# Fitting a nanobody to a helical site on HAD hydrolase

This site on HAD hydrolase poses a problem of mixed chemistry. A helix presents nonpolar side chains alongside polar and charged ones, and neighbouring strands add more hydrophobic surface. A binder has to cover the nonpolar groups without leaving buried polar groups unpaired.

Target sequence: MSEDSSDWVGVDFDSTLAYLDEWQGKFHLGKPIPAMVAFVRSLLEQGKEVRVMTARVCPDPDYTEEELEEIHRLIEDWTEEHIGTRLSATCMKDRYMIALFDDKAFHVTPNTGIVHIPEDE

Starting nanobody sequence: EVQLLESGGGEVQPGGSLRLSCAASGSGFSRSILSWYRQAPGKQREWVSTITSSLEIVYAESVKGRFTISRDNAKNTLYLQMSSLRAEDTAVYYCARFDIGSDSREPFKQYWGQGTLVTVKP

Structure prediction before any mutation:
């Protein structure tokens, strides 16, 4: 394939990959959403690199570096347990992110200004 | 060109069974992620079940043990066997197909059928 080996797909964590009903702290991760776990496994099986794209790992003045490392480890452990592969987490997209699956994102048709908001709510 | 057509819906008594089919046209069916969704009147569409190209199967908790998803790649057809039907299963059922492309410019495509109505009498 002509795909760049550094290309990756971003998948949000809370409310996308894991259930989030109410916030229970930065170290608490919700249960897996079965449809999204199966979807991510299919991406991996078809050779896509997947990263967890989440604000949970964003630097914060109130977090120690050790706390951020623990949050990274918790997410990696969660993905190994529920998806079967340890996935890296990031709070930043770079030029190699080819797609993002996120419950708070809306699609924009490139170069048109046309915004798509789902009709089914 | 991919098109999806559901069939097999109808009226059934509580505890009854129905088998839904979703016939797909076009190429690439065997590599697709296939799902069933349903939408009851006045409610948001909800996920029911997914079967992947490697035959991994997952179900919504509300249908586990009662519904069975399967695929026949030779016939380009997705199935949902529904048993022990309840009034809350009344909905229009949609099949959905998701293709993962190899081209980074168009990495994903999604297709929906038009739906088939399942009515479970109260």
């Amino acid at each position: 394939m002509s795909e760049d080996s550094s290309d990756w797909v971003g998948v949000d964590f809370d409310s996308t990959l894991a259930y989030l009903d109410e916030w229970q702290g930065k170290f608490h991760l919700g249960k897996p959403i079965p449809a999204m776990v199966a979807f991510v496994r299919s991406l991996l099986e078809q050779g896509k690199e997947v990263r967890v794209m989440t604000a949970r790992v964003c630097p914060d003045p109130d977090y120690t570096e050790e706390e951020l490392e623990e949050i990274h480890r918790l997410i990696e452990d969660w993905t190994e347990e529920h998806i079967g592969t340890r996935l890296s987490a990031t709070c930043m997209k770079d030029r190699y992110m080819i797609a993002l699956f996120d419950d708070k994102a809306f699609h924009v048709t490139p170069n048109t200004g046309i915004v798509h908001i789902p009709e089914d709510e | 060109e991919v098109q999806l057509l559901e069939s097999g819906g109808g009226e059934v008594q509580p505890g009854g069974s129905l088998r839904l089919s979703c016939a797909a046209s076009g190429s690439g069916f065997s590599r697709s992620i296939l799902s069933w969704y349903r939408q009851a009147p006045g409610k948001q569409r909800e996920w029911v079940s997914t079967i992947t190209s490697s035959l991994e199967i997952v179900y919504a908790e509300s249908v586990k043990g009662r519904f069975t998803i399967s695929r026949d790649n030779a016939k380009n057809t997705l199935y949902l066997q529904m048993s022990s039907l309840r009034a809350e299963d009344t909905a229009v059922y949609y099949c959905a197909r998701f293709d993962i492309g190899s081209d980074s410019r168009e990495p994903f495509k999604q297709y929906w059928g038009q739906g088939t109505l399942v009515t479970v009498k109260p």

Structures and outcomes alike come from computation, and none is measured in an assay. Residues are numbered sequentially along each chain, not by an antibody scheme.

At the start, the nanobody's CDR1, CDR2 and framework residue W47 meet the target helix between P34 and Q46. CDR3 reaches the helix, the strands and nearby loops. Each trial mutates the template, meaning the best design so far.

## Trial 1: V58I

What V58I does is reduce predicted binding. In CDR2, V58 rests against target P34 and A38, and isoleucine touches the same pair. The extra methylene finds no new partner, but the contacts do not explain why it does harm. The template keeps valine.

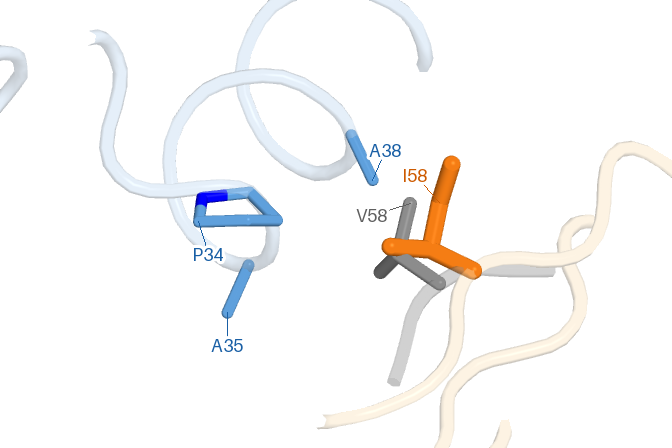
V58I beside target P34, A35 and A38, with the old side chain in gray, the new one in orange and target residues in blue. Here and below, any dashes link polar atoms that lie close in one sampled model; the text counts only contacts that most of the models share.

## Trial 2: I100N

The I100N variant is predicted to bind the target worse. I100, in CDR3, lies against target S42, L43, Q46 and K48. Asparagine exchanges this packing for a hydrogen bond to Q46. Binder G101 also loses its backbone hydrogen bond to target K48, although binder T52 gains contact with S42. The new polar bond apparently cannot repay these losses, so isoleucine stays.

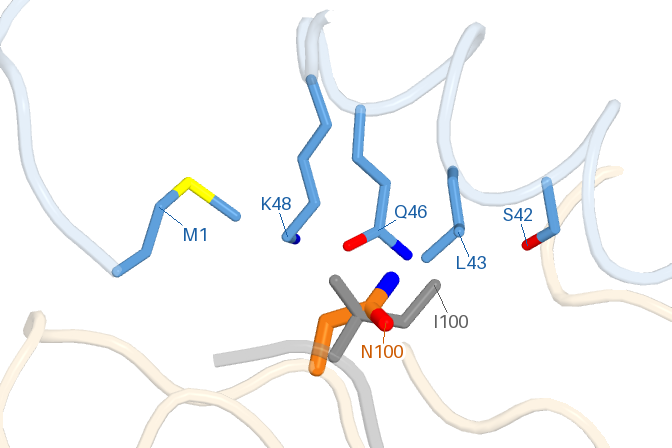
I100N with target S42, L43, Q46 and K48.

## Trial 3: I100L

With I100L, the modelled complex seems more loosely bound. Leucine retains target S42, L43 and Q46, but touches F39 in place of K48. Because leucine and isoleucine are isomers, the result suggests that shape matters here as well as hydrophobicity. The template is unchanged.

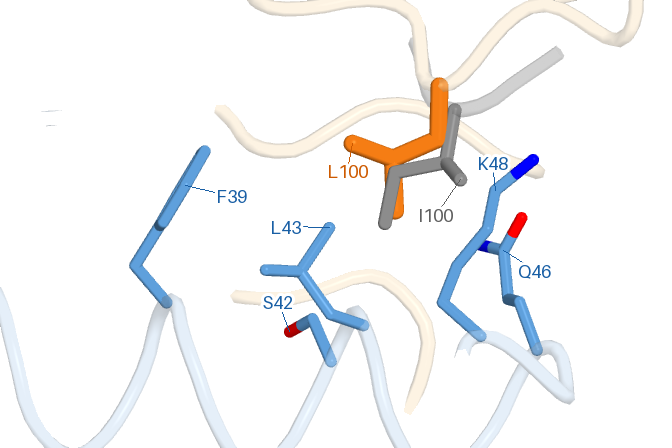
I100L with target F39, S42, L43, Q46 and K48.

## Trial 4: S53I and V58L

In the variant carrying S53I and V58L, the predicted interaction is weakened. Both mutations lie in CDR2. I53 settles against target Q46, which serine only grazes, while L58 keeps target A38 and gives up P34.

The nanobody also shifts. Its W47 gains target A38 and its T52 hydrogen-bonds to E45, but its I33, E56 and I100 lose packing against target F39, R41 and S42, respectively. Neither mutation can be blamed separately, and neither is kept.

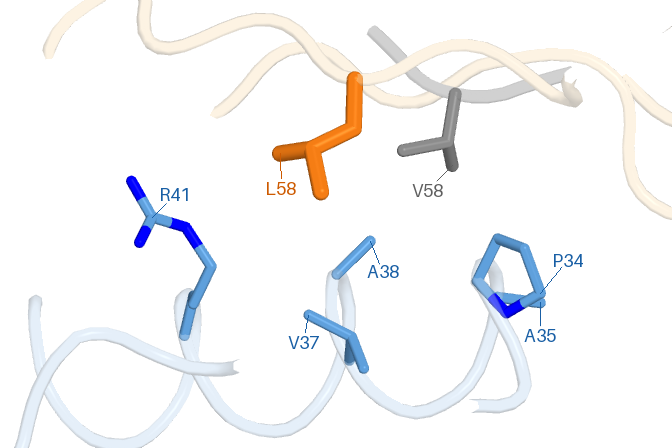
V58L with target P34, A35, V37, A38 and R41.

## Trial 5: G28S and L55G

What G28S and L55G do together is leave predicted binding about as it is. Neither position 28 in CDR1 nor position 55 in CDR2 makes lasting contact with the target, before or after mutation, which probably explains the tolerance. The pair is not adopted.

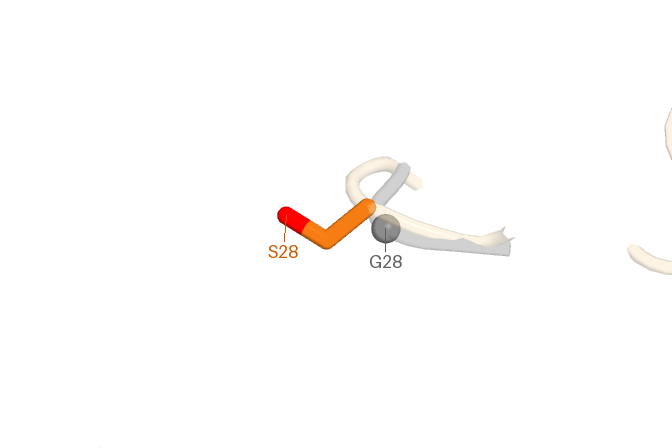
G28S, with no target residue near enough to draw.

## Trial 6: S102T and F108E

The variant with S102T and F108E is predicted to bind far worse. In the template's CDR3, S102 only brushes target K48, whereas F108 sits against a hydrophobic patch formed by target V9, L43, A99 and F101. The mutant cannot be placed reliably, so its contacts are unknown. The cost of removing water from a carboxylate at this patch is a plausible cause, though the trial does not isolate it. Both mutations are discarded.

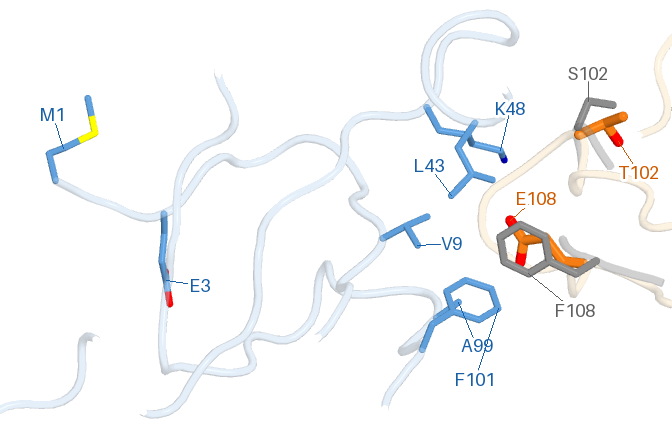
F108E and S102T with target residues including V9, L43, K48, A99 and F101.

## Trial 7: I33H

With I33H, the modelled complex seems more tightly bound. In CDR1, I33 contacts target F39 and S42. Histidine keeps both, reaches A38 and forms a hydrogen bond to S42, while binder V58 loses its packing against A38. Imidazole offers a flat face and polar nitrogens, which probably suits a spot where a hydroxyl sits among nonpolar groups. I33H enters the template.

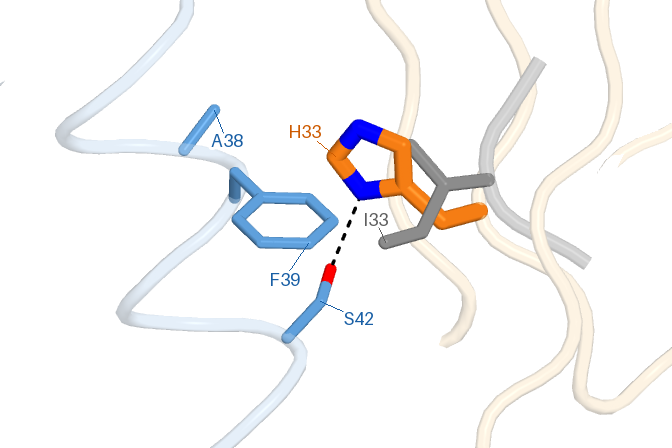
I33H with target A38, F39 and S42.

## Trial 8: I57K

In the I57K variant, the predicted interaction is essentially preserved. Although its CDR2 neighbours meet the helix, residue 57 has no stable target contact as either isoleucine or lysine. The new charge presumably remains in solvent. The template keeps I57.

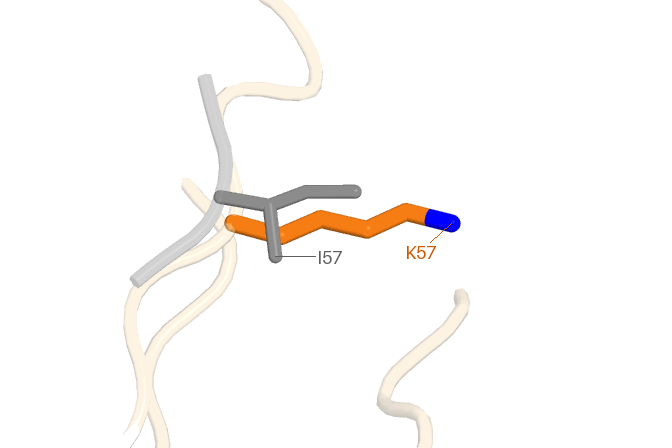
I57K, with no target residue within drawing range.

## Trial 9: F108Y

What F108Y does is sharply reduce predicted binding. In this template, F108 of CDR3 nestles against target V9, L43 and A99, whereas the tyrosine variant has no dependable bound arrangement. The only addition is a hydroxyl, which may be too bulky or too polar for the patch. Intolerance of polar groups would also fit the earlier variant containing F108E. Phenylalanine stays.

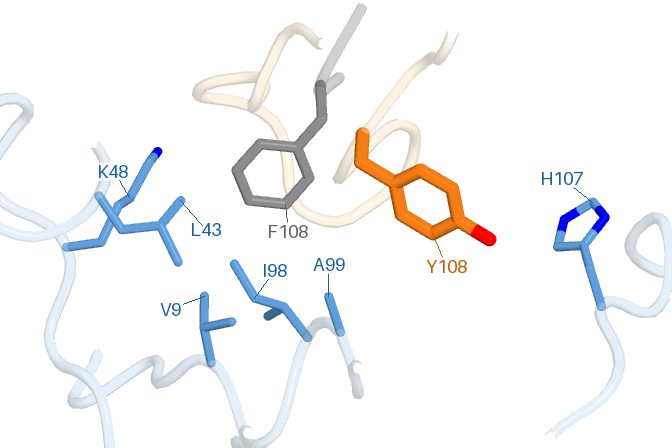
F108Y with target residues including V9, L43, I98 and A99.

## Trial 10: L55G

The L55G variant is predicted to bind about as well as the template. Neither residue at this CDR2 position holds a target contact. Nearby, binder S53 gains a hydrogen bond to target Q46, showing that an added bond need not bring a net benefit. Leucine is retained.

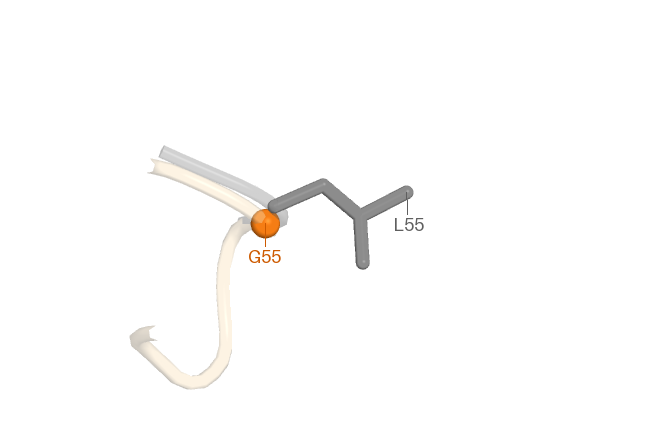
L55G, with no target residue close enough to show.

## Trial 11: V58W

With V58W, the computed complex seems more tightly bound. In the H33 template, V58 only skims target P34 and A38. Tryptophan extends from CDR2 across target V37, A38 and R41, and the binder's framework Q44 gains contact with target E121.

The broad indole appears to cover helix surface that isoleucine and leucine do not reach in the earlier trials, although those variants lack H33. V58W joins the template.

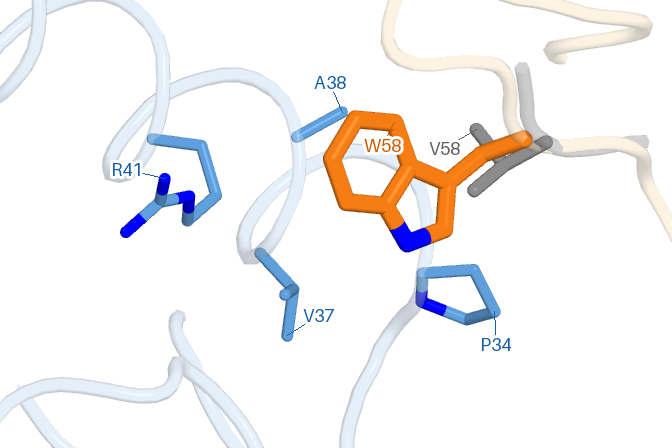
V58W with target P34, V37, A38 and R41.

## Trial 12: F29I

In the F29I variant, the predicted interaction is about the same. This CDR1 position makes no persistent target contact with either side chain. The contact between binder Q44 and target E121 disappears without evident cost, which suggests that it contributes little. F29 stays.

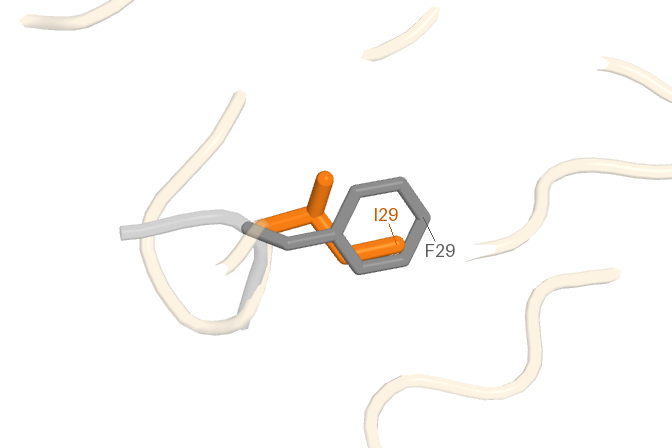
F29I, with no target residue near enough to appear.

## Trial 13: T52I

The effect of T52I is a large drop in predicted binding. In the template, T52 of CDR2 hydrogen-bonds to target E45. The mutant's position on the target is too uncertain to assign contacts. Isoleucine replaces the hydroxyl with an ethyl group, so it probably both removes a partner for the carboxylate and crowds the helix. Threonine is kept.

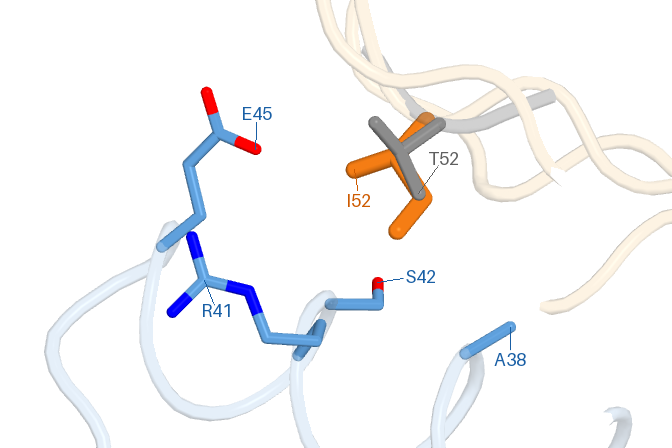
T52I with target A38, R41, S42 and E45.

## Trial 14: E56H

The E56H variant is expected to bind about as well as the template. E56, in CDR2, forms a salt bridge with target R41 but also lies near the negative charge of target E45. Histidine gives up the bridge and hydrogen-bonds to E45. Elsewhere, binder S54 gains packing against E45, and binder S104 loses target I98. Lost attraction and relieved repulsion may roughly cancel. E56 remains.

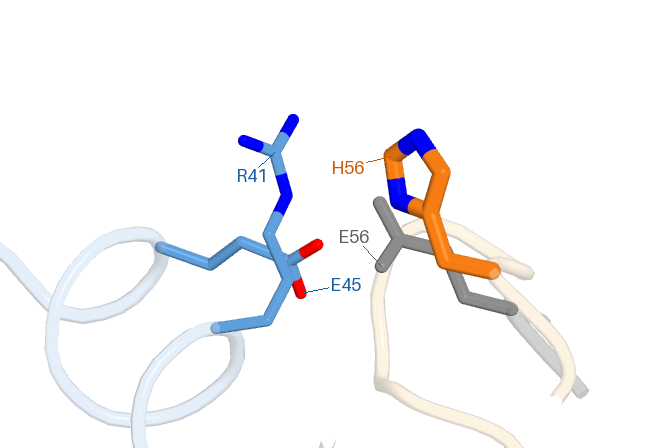
E56H with target R41 and E45.

## Trial 15: S54K and F98V

With S54K and F98V, the modelled complex seems more tightly bound. In CDR2, the hydrogen bond from S54 to target E45 gives way to a backbone hydrogen bond and packing between K54 and E45. Binder S53 gains a backbone bond to E45 as well. Lysine's charge may suit this acidic neighbour, although no salt bridge appears.

In CDR3, the smaller V98 keeps target F39 but loses F101, and binder Q44 separates from target E121. Closer engagement of E45 could explain the gain, but neither mutation is tested alone. Both enter the template.

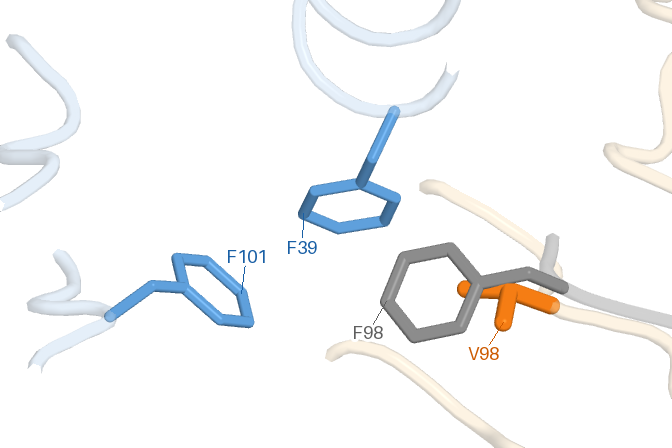
F98V with target F39 and F101.

## Trial 16: H33V

In the H33V variant, the predicted interaction is weakened. Valine still touches target S42, but loses histidine's hydrogen bond to it and the contacts with A38 and F39. The losses spread beyond CDR1: binder S53 no longer hydrogen-bonds to target E45, and binder V98 leaves F39. Histidine may therefore help seat the other loops, and the template keeps it.

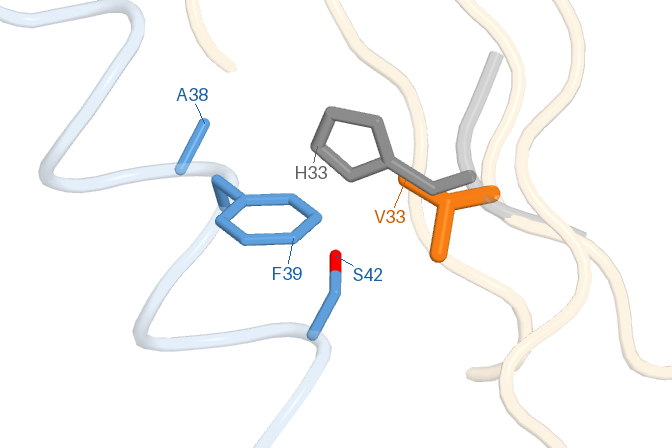
H33V with target A38, F39 and S42.

## Trial 17: K54S and W58V

What K54S and W58V do together is reduce predicted binding. Both restore starting residues in CDR2. Valine touches only target P34, where tryptophan spans V37, A38 and R41. Serine hydrogen-bonds to target E45, but that glutamate loses its packing with binder residues 52 and 54 and its backbone bonds with 53 and 54. The result agrees with the earlier gain from V58W, though the loss cannot be divided between the mutations. Neither is kept.

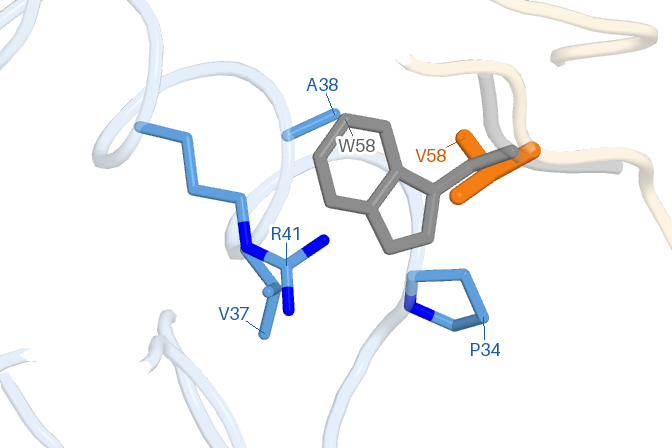
W58V with target P34, V37, A38 and R41.

## Trial 18: R31H and H33L

The variant with R31H and H33L is predicted to bind worse. In CDR1, residue 31 keeps its backbone hydrogen bond to target Q46. L33 touches target F39 and S42 but lacks the A38 contact and the hydrogen bond to S42. Binder S53 again loses its backbone bond to target E45, and binder V98 loses F39. The resemblance to H33V points toward position 33, without excluding an effect of R31H. The template stands.

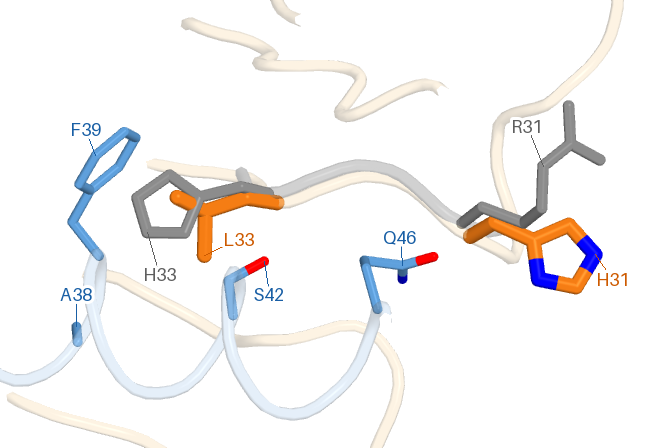
H33L and R31H with target A38, F39, S42 and Q46.

## The final design

The best design carries I33H, S54K, V58W and F98V. It is predicted to bind far better than the starting nanobody, and its interface is modelled with confidence.

Final sequence: EVQLLESGGGEVQPGGSLRLSCAASGSGFSRSHLSWYRQAPGKQREWVSTITSKLEIWYAESVKGRFTISRDNAKNTLYLQMSSLRAEDTAVYYCARVDIGSDSREPFKQYWGQGTLVTVKP

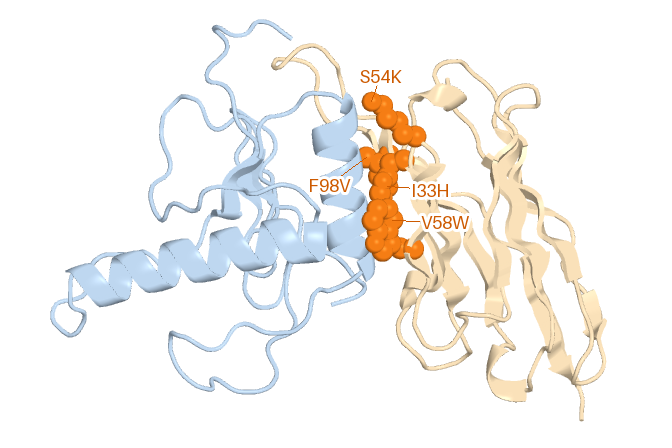
The whole final complex, with the target in pale blue, the binder in pale orange and the side chains that differ from the start as orange spheres.

## What this target wants from a binder

In CDR3, the predictions favor nonpolar side chains of particular shapes: phenylalanine at 108 against target V9, L43, A99 and F101, and isoleucine at 100 against target S42, L43, Q46 and K48.

Along the helix, they favor rings. Histidine at binder position 33 combines packing with a hydrogen bond to target S42, and tryptophan at 58 covers target V37, A38 and R41. Around target E45, they favor hydrogen-bonding partners in CDR2, supplied by T52, S53 and K54. The support for K54 comes only in combination with V98.

The predictions argue against polar groups at binder position 108, asparagine or leucine at 100, isoleucine at 52, and aliphatic replacements for the rings at 33 and 58. The mutations tried at 28, 29, 55 and 57, which lack lasting target contacts, make little predicted difference, as does the exchange of polar partners at 56.